Target, a ferredoxin from Planctomycetota: MGKKKRICDILEVSASMLDSKLEPTDETTYVIRVKNCSELFTANNVAATIGLVGGPLDGIKVTPDDRYFGTIEPGGCVRKEISILTERAPVGEHKLCYHLGFSASCARCEGEETEFLIERD

Starting antibody Fv, with VH and VL each numbered sequentially: VH: QVQLVQSGAEVKKPGASVKVSCRASGYTDDVKAVSWVRQAPGQGLEWMGWIRVRKGKTDYSQKLQGRVTMTTDTSTNTVYMELRTLQSDDTAVYYCARGIGFKLGGTRRFQIDVWGQGTTVTVSS VL: DVVMTQSPLSLPVTLGQPASISCRSSQSLLYDDFVSYLNWFQQGPGQSPRRLIYKASIRDSGVPDRFSGSGSGTDFTLKISRVEAEDVGVYYCMQVLQNPSTFGGGTKVEIK

Structure prediction before any mutation:
């Protein structure tokens, strides 16, 4: 039986938000980037779930709330775009997080939290 | 959730004006802006401009600048597009569509997602 | 103005087979190394346009997963993995990065 390699130890993940100061009924882009830093191993079934800290909130839509990165070859880099739409959203500070899943599940919000502000129009 | 309902077909003579209405229903607070797009018979889509519903600010295509006016009536959740000095090549289906705001370095742009049913305007002598 | 060029202009397809539509822009639609502002619309016969894809790859709500968008910068592709009868119509790409927003000339998809 060959050694089992932890895929989390070889994937480099980052995320960023294009515009973190929004008004109601604004849309912005959240980008998740996954890099396979392995020279030898392919990462399979790489996927992220994306959500608000504190759970779903009426007036804020994350589309899609799942992103499938699929198979990432050694040295490969995949980036995926997510839409944040603030219909009827409460004014104030909000936090977005992602959870990366593949061969082993990770705890919710093990990635990065990204703050954004919804200001009065 | 949001629906856009447009006024009925119009037949006009060259030189006349037409005013097409676009009424929002459903979650009308979700309609920050309305864009207008037209489609001549057998042709593609042409962007005409947008209007911010509450603020009244507009941005028109340069081709139509001077001939087009967009206005709002917030009491009825209605946007109007008026095109003046009509010619035969203005014959088209006119669509309104909901604009979703986003910013690029402080400059606001609008996506288009929900479309009205279209209003046929025929200009003939 | 940003010129959007679609190919092919007409695409006869067989039910159940894949289809692919190309869109090329005269300027990069990638903003600040973040996302390309490219939409795909479908217009069925006698119908108003329906948005399928925005930001090059994000499928709109209620759009079947047989539709997918890909590409970045200046070259974009809309794919239909298995064409169904309801997929007939004209498909348009649209850029929303530069004013004025501009559309491609359209690709007519029809069943052979």
């Amino acid at each position: 039986m060959g050694k089992k390699k932890r895929i989390c130890d070889i994937l480099e993940v980052s995320a960023s938000m294009l515009d973190s100061k929004l008004e109601p009924t604004d849309e912005t882009t959240y980008v998740i980037r996954v890099k396979n830093c392995s020279e030898l191993f392919t990462a399979n079934n790489v996927a992220a779930t994306i959500g608000l800290v504190g759970g779903p909130l009426d007036g804020i839509k994350v589309t899609p709330d799942d992103r499938y990165f699929g198979t990432i070859e050694p040295g490969g880099c995949v980036r995926k775009e997510i839409s944040i739409l603030t219909e009827r959203a409460p004014v104030g500070e909000h936090k977005l997080c992602y959870h990366l899943g593949f061969s082993a599940s990770c705890a919710r919000c093990e990635g990065e939290e990204t703050e954004f502000l919804i200001e009065r129009d | 959730q949001v629906q856009l309902v447009q006024s009925g077909a119009e037949v006009k003579k060259p030189g006349a004006s037409v005013k097409v209405s676009c009424r929002a229903s459903g979650y009308t607070d979700d309609v920050k802006a309305v864009s207008w797009v037209r489609q001549a018979p057998g042709q593609g889509l042409e962007w005409m401009g947008w209007i911010r519903v509450r603020k009244g600010k507009t941005d028109y295509s340069q081709k139509l600048q001077g001939r087009v006016t967009m206005t709002t009536d917030t009491s009825t959740n209605t946007v109007y597009m008026e095109l003046r000095t009509l010619q035969s090549d203005d014959t088209a289906v006119y669509y309104c569509a909901r604009g979703i705001g986003f910013k690029l370095g402080g400059t606001r742009r609008f996506q288009i997602d929900v479309w009205g049913q279209g209003t046929t305007v025929t200009v003939s002598s | 103005d940003v010129v959007m060029t679609q190919s092919p202009l007409s695409l006869p397809v067989t039910l159940g087979q894949p289809a692919s539509i190309s869109c090329r822009s005269s300027q990069s639609l990638l903003y600040d190394d973040f996302v390309s502002y490219l939409n795909w619309f479908q217009q069925g016969p006698g119908q108003s346009p329906r948005r399928l894809i925005y930001k090059a790859s994000i499928r709109d709500s209620g759009v079947p997963d047989r539709f997918s968008g890909s590409g970045s910068g200046t070259d974009f592709t809309l794919k239909i993995s298995r064409v169904e009868a309801e997929d007939v119509g004209v498909y348009y790409c649209m850029q929303v990065l530069q004013n004025p927003s501009t559309f491609g000339g359209g690709t007519k998809v029809e069943i052979k």

All structures and binding outcomes described here are computer predictions rather than measurements.

## Candidate 1: VL Ser57

VL p.Ser57Ala, in CDR-L2, is predicted to be neutral. The serine only grazes target Glu81, and alanine makes no lasting contact, so the hydroxyl appears dispensable. Elsewhere, VH Lys32 loses its salt bridges to target Glu23 and Asp26 and its hydrogen bond to the Pro24 backbone, with no apparent net cost. The starting design remains the current lead.

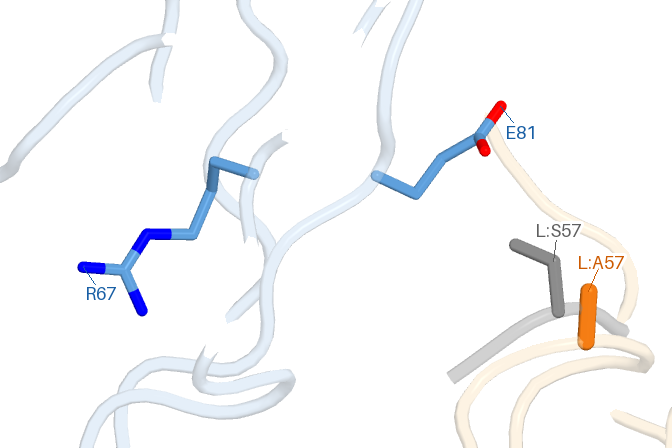
VL p.Ser57Ala near target Arg67 and Glu81, with the old side chain in gray, the new one in orange and target residues in blue. Each close-up shows one of several predicted models, with close polar atoms joined by dashes; the text follows the consensus of the predictions, so the two can differ.

## Candidate 2: VH Tyr27

With VH p.Tyr27Trp, in CDR-H1, predicted binding is essentially unchanged. The tyrosine rests against Arg88 in a target loop, whereas the larger indole finds no steady partner. VL Ile58 also slips off target Glu81. The tyrosine's contact seems to contribute little, and the mutation is not kept.

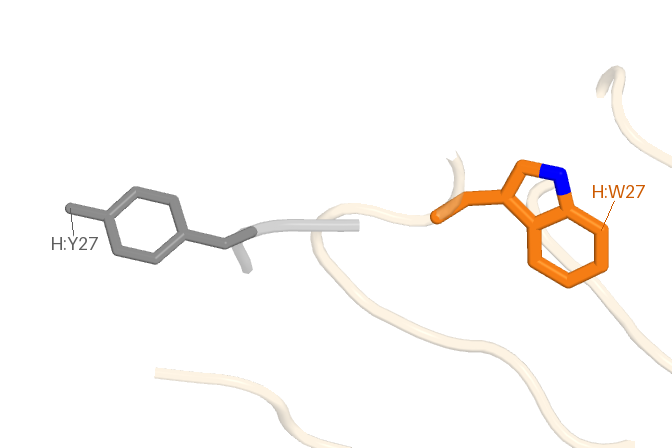
VH p.Tyr27Trp, with the old binder superimposed on the new pose and no target residue close enough to draw.

## Candidate 3: VH Tyr27 and Ile100

Combining VH p.Tyr27Arg with VH p.Ile100Leu makes predicted binding weaker. In the current lead, Tyr27 touches target Arg88, and Ile100 in CDR-H3 lies against target Glu27 and Leu85. The candidate cannot be placed reliably, so its new contacts are unknown. Arginine might repel Arg88, or leucine's different branching might fit poorly, but the effects cannot be separated. Both mutations are dropped.

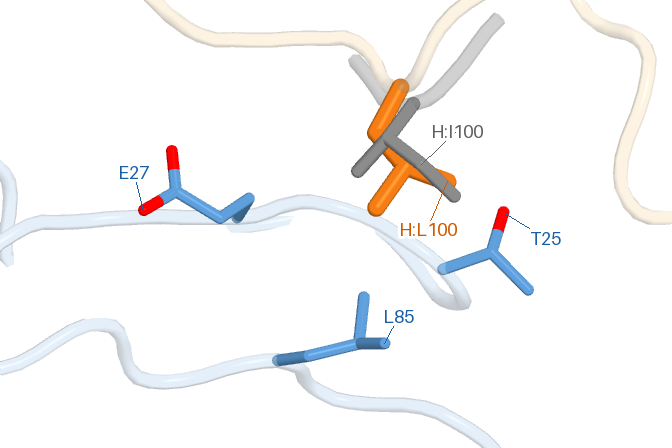
VH p.Ile100Leu beside target Thr25, Glu27 and Leu85.

## Candidate 4: VH Gly101 and Phe102

VH p.Gly101Lys and VH p.Phe102Asn, both in CDR-H3, are together predicted to destabilize the complex severely. Gly101 makes a main-chain hydrogen bond with the backbone of Glu27 in a target strand, while Phe102 only brushes target Asp26 and Glu27. No trustworthy pose emerges for the candidate. Lysine might seem suited to this acidic stretch, but the close backbone approach may require glycine. Losing the phenylalanine could equally disturb the loop, and neither mutation is kept.

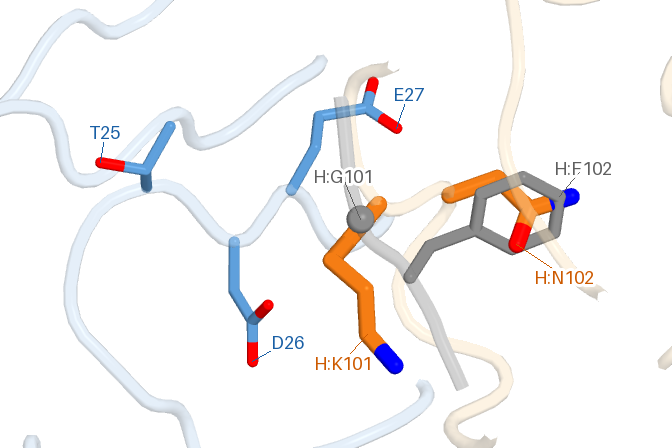
VH p.Gly101Lys and p.Phe102Asn, superimposed on the earlier design's pose, beside target Thr25, Asp26 and Glu27.

## Candidate 5: VH Lys32 and VL Ser57

Predicted affinity holds level when VH p.Lys32Tyr is paired with VL p.Ser57Arg. In CDR-H1, the tyrosine trades lysine's salt bridges and hydrogen bond for packing against target Pro24 and Thr25. VL Arg57 turns a glancing contact with target Glu81 into a salt bridge. Meanwhile, VH Lys103 pairs with target Glu23, and VH Arg54 loses its bridge to target Asp121. Gains and losses may simply cancel, and the current lead stands.

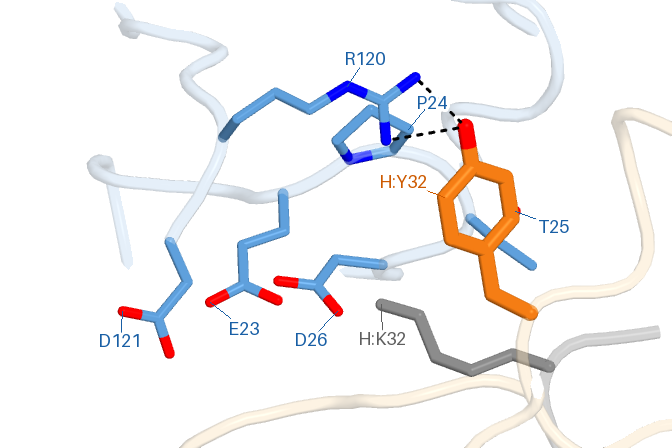
VH p.Lys32Tyr among target Glu23, Pro24, Thr25, Asp26, Arg120 and Asp121.

## Candidate 6: VH Tyr27

VH p.Tyr27Lys is predicted to be neutral. Like the tyrosine, the lysine lies against target Arg88, although it now brings like charges together. VH Lys32 again loses its polar contacts with target Glu23, Pro24 and Asp26. Position 27 appears tolerant even of a charge mismatch, but nothing is gained and tyrosine stays.

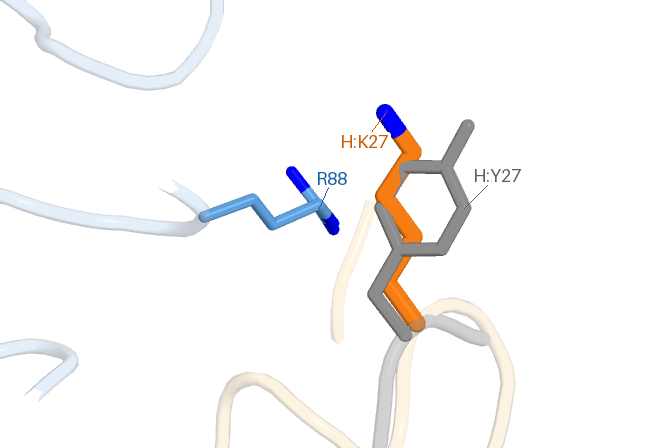
VH p.Tyr27Lys next to target Arg88.

## Candidate 7: VL Phe34

With VL p.Phe34Val, in CDR-L1, the antibody is predicted to bind more tightly. Phenylalanine spreads across target Ser16, Met17, Leu18 and Val31. Valine retains only Leu18 from that patch, but its backbone now hydrogen-bonds to target Arg79, and neighboring VL Val35 also reaches Leu18. VH Lys55 gains a hydrogen bond to the target Asp121 backbone, while VH Lys32 loses its polar contacts.

The smaller side chain probably lets the loop settle more favorably around Leu18, so that fit matters more than the area covered. This candidate becomes the current lead.

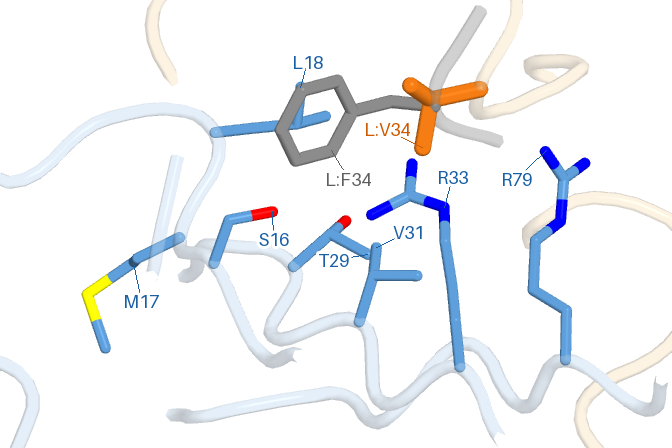
VL p.Phe34Val with target Ser16, Met17, Leu18, Val31 and Arg79.

## Candidate 8: VH Lys32

Predicted affinity falls with VH p.Lys32Phe. Both lysine and phenylalanine sit against target Thr25. VL Val34 gains contact with target Val31, but VH Lys55 loses its hydrogen bond to the target Asp121 backbone. A purely nonpolar ring may suit these acidic surroundings poorly. The tyrosine tolerated earlier has a hydroxyl, though it also came with another mutation on a different background. Lysine is retained.

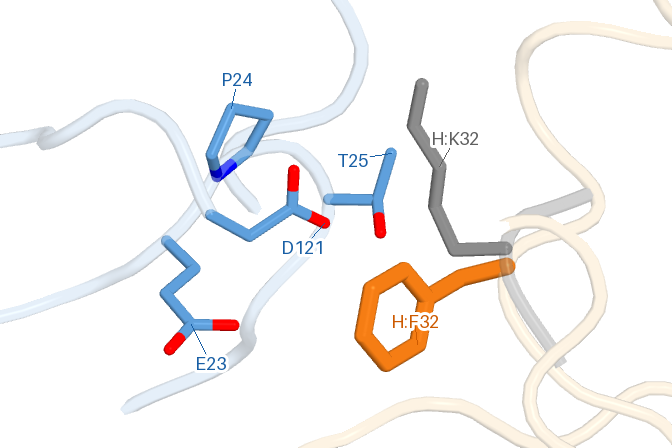
VH p.Lys32Phe near target Glu23, Pro24, Thr25 and Asp121.

## Candidate 9: VH Gly99

VH p.Gly99Ala, in CDR-H3, is predicted to be beneficial. Neither residue makes steady contact with the target, so the effect is presumably indirect. VH Gln111 gains a hydrogen bond to target Glu27, and VL Val34 now touches target Val31. Alanine allows fewer backbone conformations than glycine and may hold the loop in a shape that suits the target. The current lead now carries VL Val34 and VH Ala99.

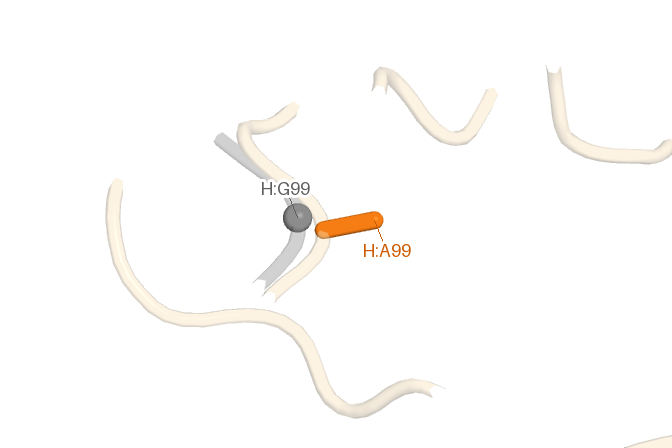
VH p.Gly99Ala, with no target residue close enough to draw.

## Candidate 10: VH Lys32

On the Ala99 background, VH p.Lys32Phe makes predicted binding much weaker. Here lysine lies against target Pro24 and Thr25, and phenylalanine keeps only Thr25. The hydrogen bond from VH Lys55 to target Asp121 disappears again. A new salt bridge from VH Lys103 to target Glu23 and packing of VL Ile58 against target Ile82 do not compensate. The contacts do not fully explain the size of the drop, but the repeated result argues against phenylalanine, and it is discarded.

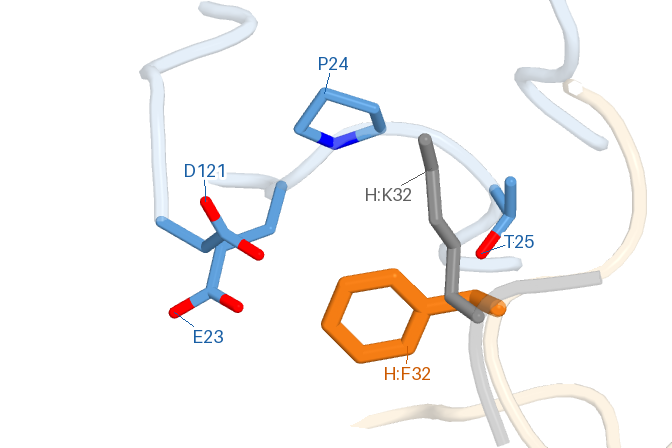
VH p.Lys32Phe on the Ala99 background, near target Glu23, Pro24, Thr25 and Asp121.

## Candidate 11: VL Arg59

VL p.Arg59Ser, in CDR-L2, leaves predicted affinity about the same. Arginine and serine alike only skim target Thr63, and the other contacts are undisturbed. This peripheral position seems to need neither length nor charge. The current lead is unchanged.

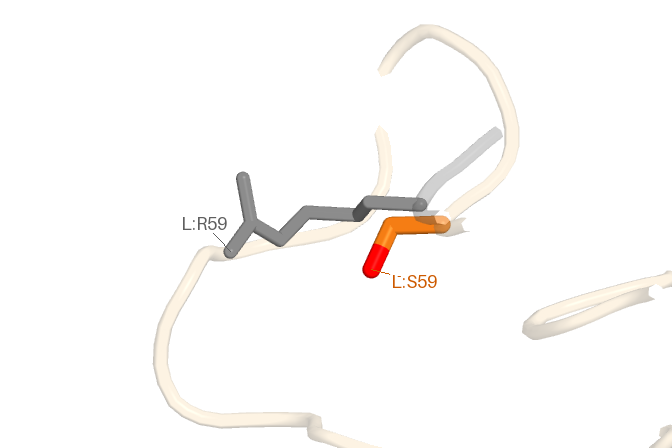
VL p.Arg59Ser, with no target residue close enough to draw.

## Candidate 12: VH Tyr27 and Lys55

The pair VH p.Tyr27Pro and VH p.Lys55Arg is predicted to be deleterious. Proline gives up the contact with target Arg88. In CDR-H2, arginine only grazes target Asp121, where lysine hydrogen-bonded to the backbone. VH Lys32 also leaves target Pro24. Since tryptophan lost the Arg88 contact without penalty, likelier causes are proline's constraint on CDR-H1 or the missing hydrogen bond. Neither mutation is tested alone, and neither is kept.

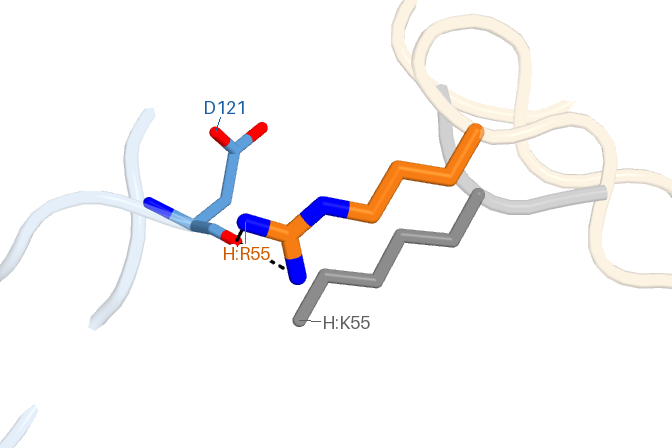
VH p.Lys55Arg beside target Asp121.

## Candidate 13: VH Asp30 and VL Ile58

Together, VH p.Asp30Ala and VL p.Ile58Phe are predicted to stabilize the complex. In CDR-H1, Asp30 forms a salt bridge and a hydrogen bond with target Arg88 but sits close to the like charge of target Glu87. Alanine gives up the bonds, removes that repulsion and still touches Glu87. In CDR-L2, Ile58 reaches only target Thr63 in the current lead, whereas phenylalanine covers Thr63, Pro64, Glu81, Ile82 and Ser83.

Elsewhere, VH Lys103 hydrogen-bonds to the target Lys21 backbone, VH Arg108 settles against target Glu23, and VL Asp32 meets target Leu18. VL Val35 withdraws from target Leu18 and Thr29. Charge relief and broader packing are both plausible causes, and both mutations enter the current lead.

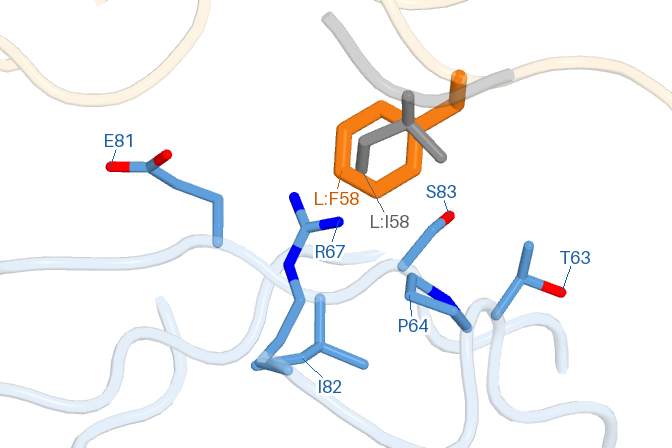
VL p.Ile58Phe with target Thr63, Pro64, Glu81, Ile82 and Ser83.

## Candidate 14: VH Tyr27 and VL Phe58

Predicted affinity falls sharply with VH p.Tyr27Ile plus VL p.Phe58Arg. Isoleucine preserves the contact with target Arg88. Arginine replaces the ring's broad packing with a salt bridge and a hydrogen bond to target Glu81. The contacts just gained by VH Lys103, VH Arg108 and VL Asp32 vanish, although VH Asp29 reaches target Arg88 and VH Arg52 pairs with target Asp121. Given the tolerance of position 27 for tryptophan and lysine, losing the ring at VL 58 is the likelier cause, though this is not isolated. The current lead stays.

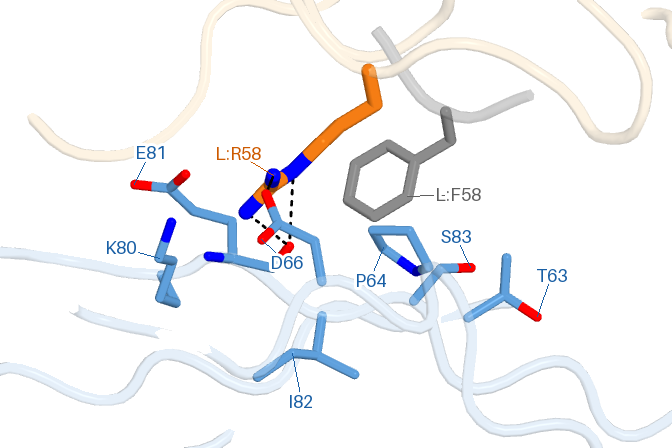
VL p.Phe58Arg with target Thr63, Pro64, Glu81, Ile82 and Ser83.

## Candidate 15: VH Arg54 and Lys55

VH p.Arg54Lys with VH p.Lys55His, both in CDR-H2, is predicted to be neutral. Lys54 preserves the packing and salt bridge with target Asp121 but loses arginine's hydrogen bond to its backbone. His55 keeps the hydrogen bond that Lys55 made there, while VL Phe58 slips off target Pro64. The main interactions with Asp121 survive, which probably explains the tolerance. The pair is not adopted.

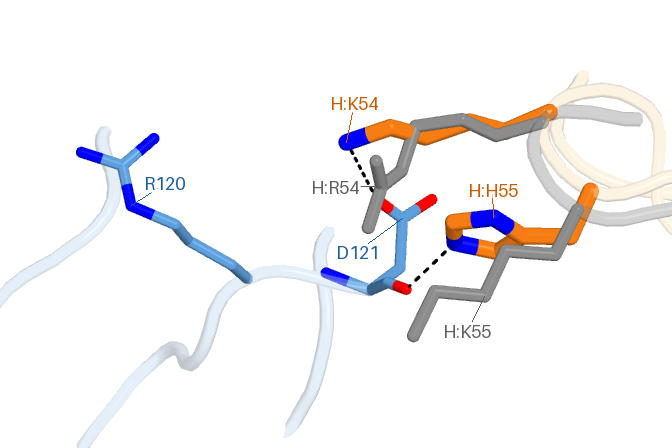
VH p.Arg54Lys and p.Lys55His near target Arg120 and Asp121.

## What the predictions favor

The best design is candidate 13: VH: QVQLVQSGAEVKKPGASVKVSCRASGYTDAVKAVSWVRQAPGQGLEWMGWIRVRKGKTDYSQKLQGRVTMTTDTSTNTVYMELRTLQSDDTAVYYCARAIGFKLGGTRRFQIDVWGQGTTVTVSS VL: DVVMTQSPLSLPVTLGQPASISCRSSQSLLYDDVVSYLNWFQQGPGQSPRRLIYKASFRDSGVPDRFSGSGSGTDFTLKISRVEAEDVGVYYCMQVLQNPSTFGGGTKVEIK

It carries VH p.Asp30Ala, VH p.Gly99Ala, VL p.Phe34Val and VL p.Ile58Phe. It is predicted to bind much more tightly than the starting design, with moderate confidence in the modelled interface.

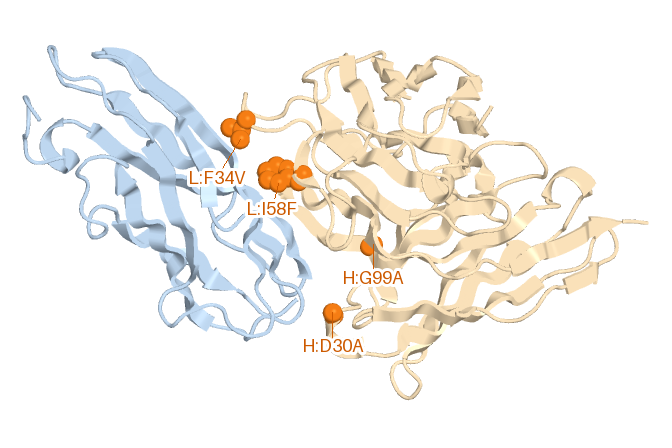
The final complex, with the target in pale blue, the binder in pale orange and side chains that differ from the start as orange spheres.

The predictions favor basic and hydrogen-bonding side chains facing the target's acidic residues. VH Arg52 and Arg108 meet target Glu23, with Arg108 also reaching Asp26. VL Lys55 and VH Gln111 engage target Glu27, and VH Arg98 pairs with target Glu87. At target Asp121, a positive charge at VH 54 and a hydrogen-bonding residue at VH 55 appear sufficient.

Packing calls for the appropriate size at each site: compact valine at VL 34 against target Leu18, and probably an aromatic ring at VL 58 across the Thr63 and Glu81 to Ser83 strands. In CDR-H3, alanine is favored at VH 99, and Ile100, Gly101 and Phe102 are best preserved, keeping the contact with target Leu85 and the backbone bond to Glu27. A small neutral residue at VH 30 appears to suit target Glu87. VL 57, VL 59 and VH 27 accept some variation without predicted gain.

The clearest thing to avoid is phenylalanine at VH 32. On the evidence of paired mutations only, proline or arginine at VH 27, arginine at VH 55, and trading the ring at VL 58 for a salt bridge are also disfavored.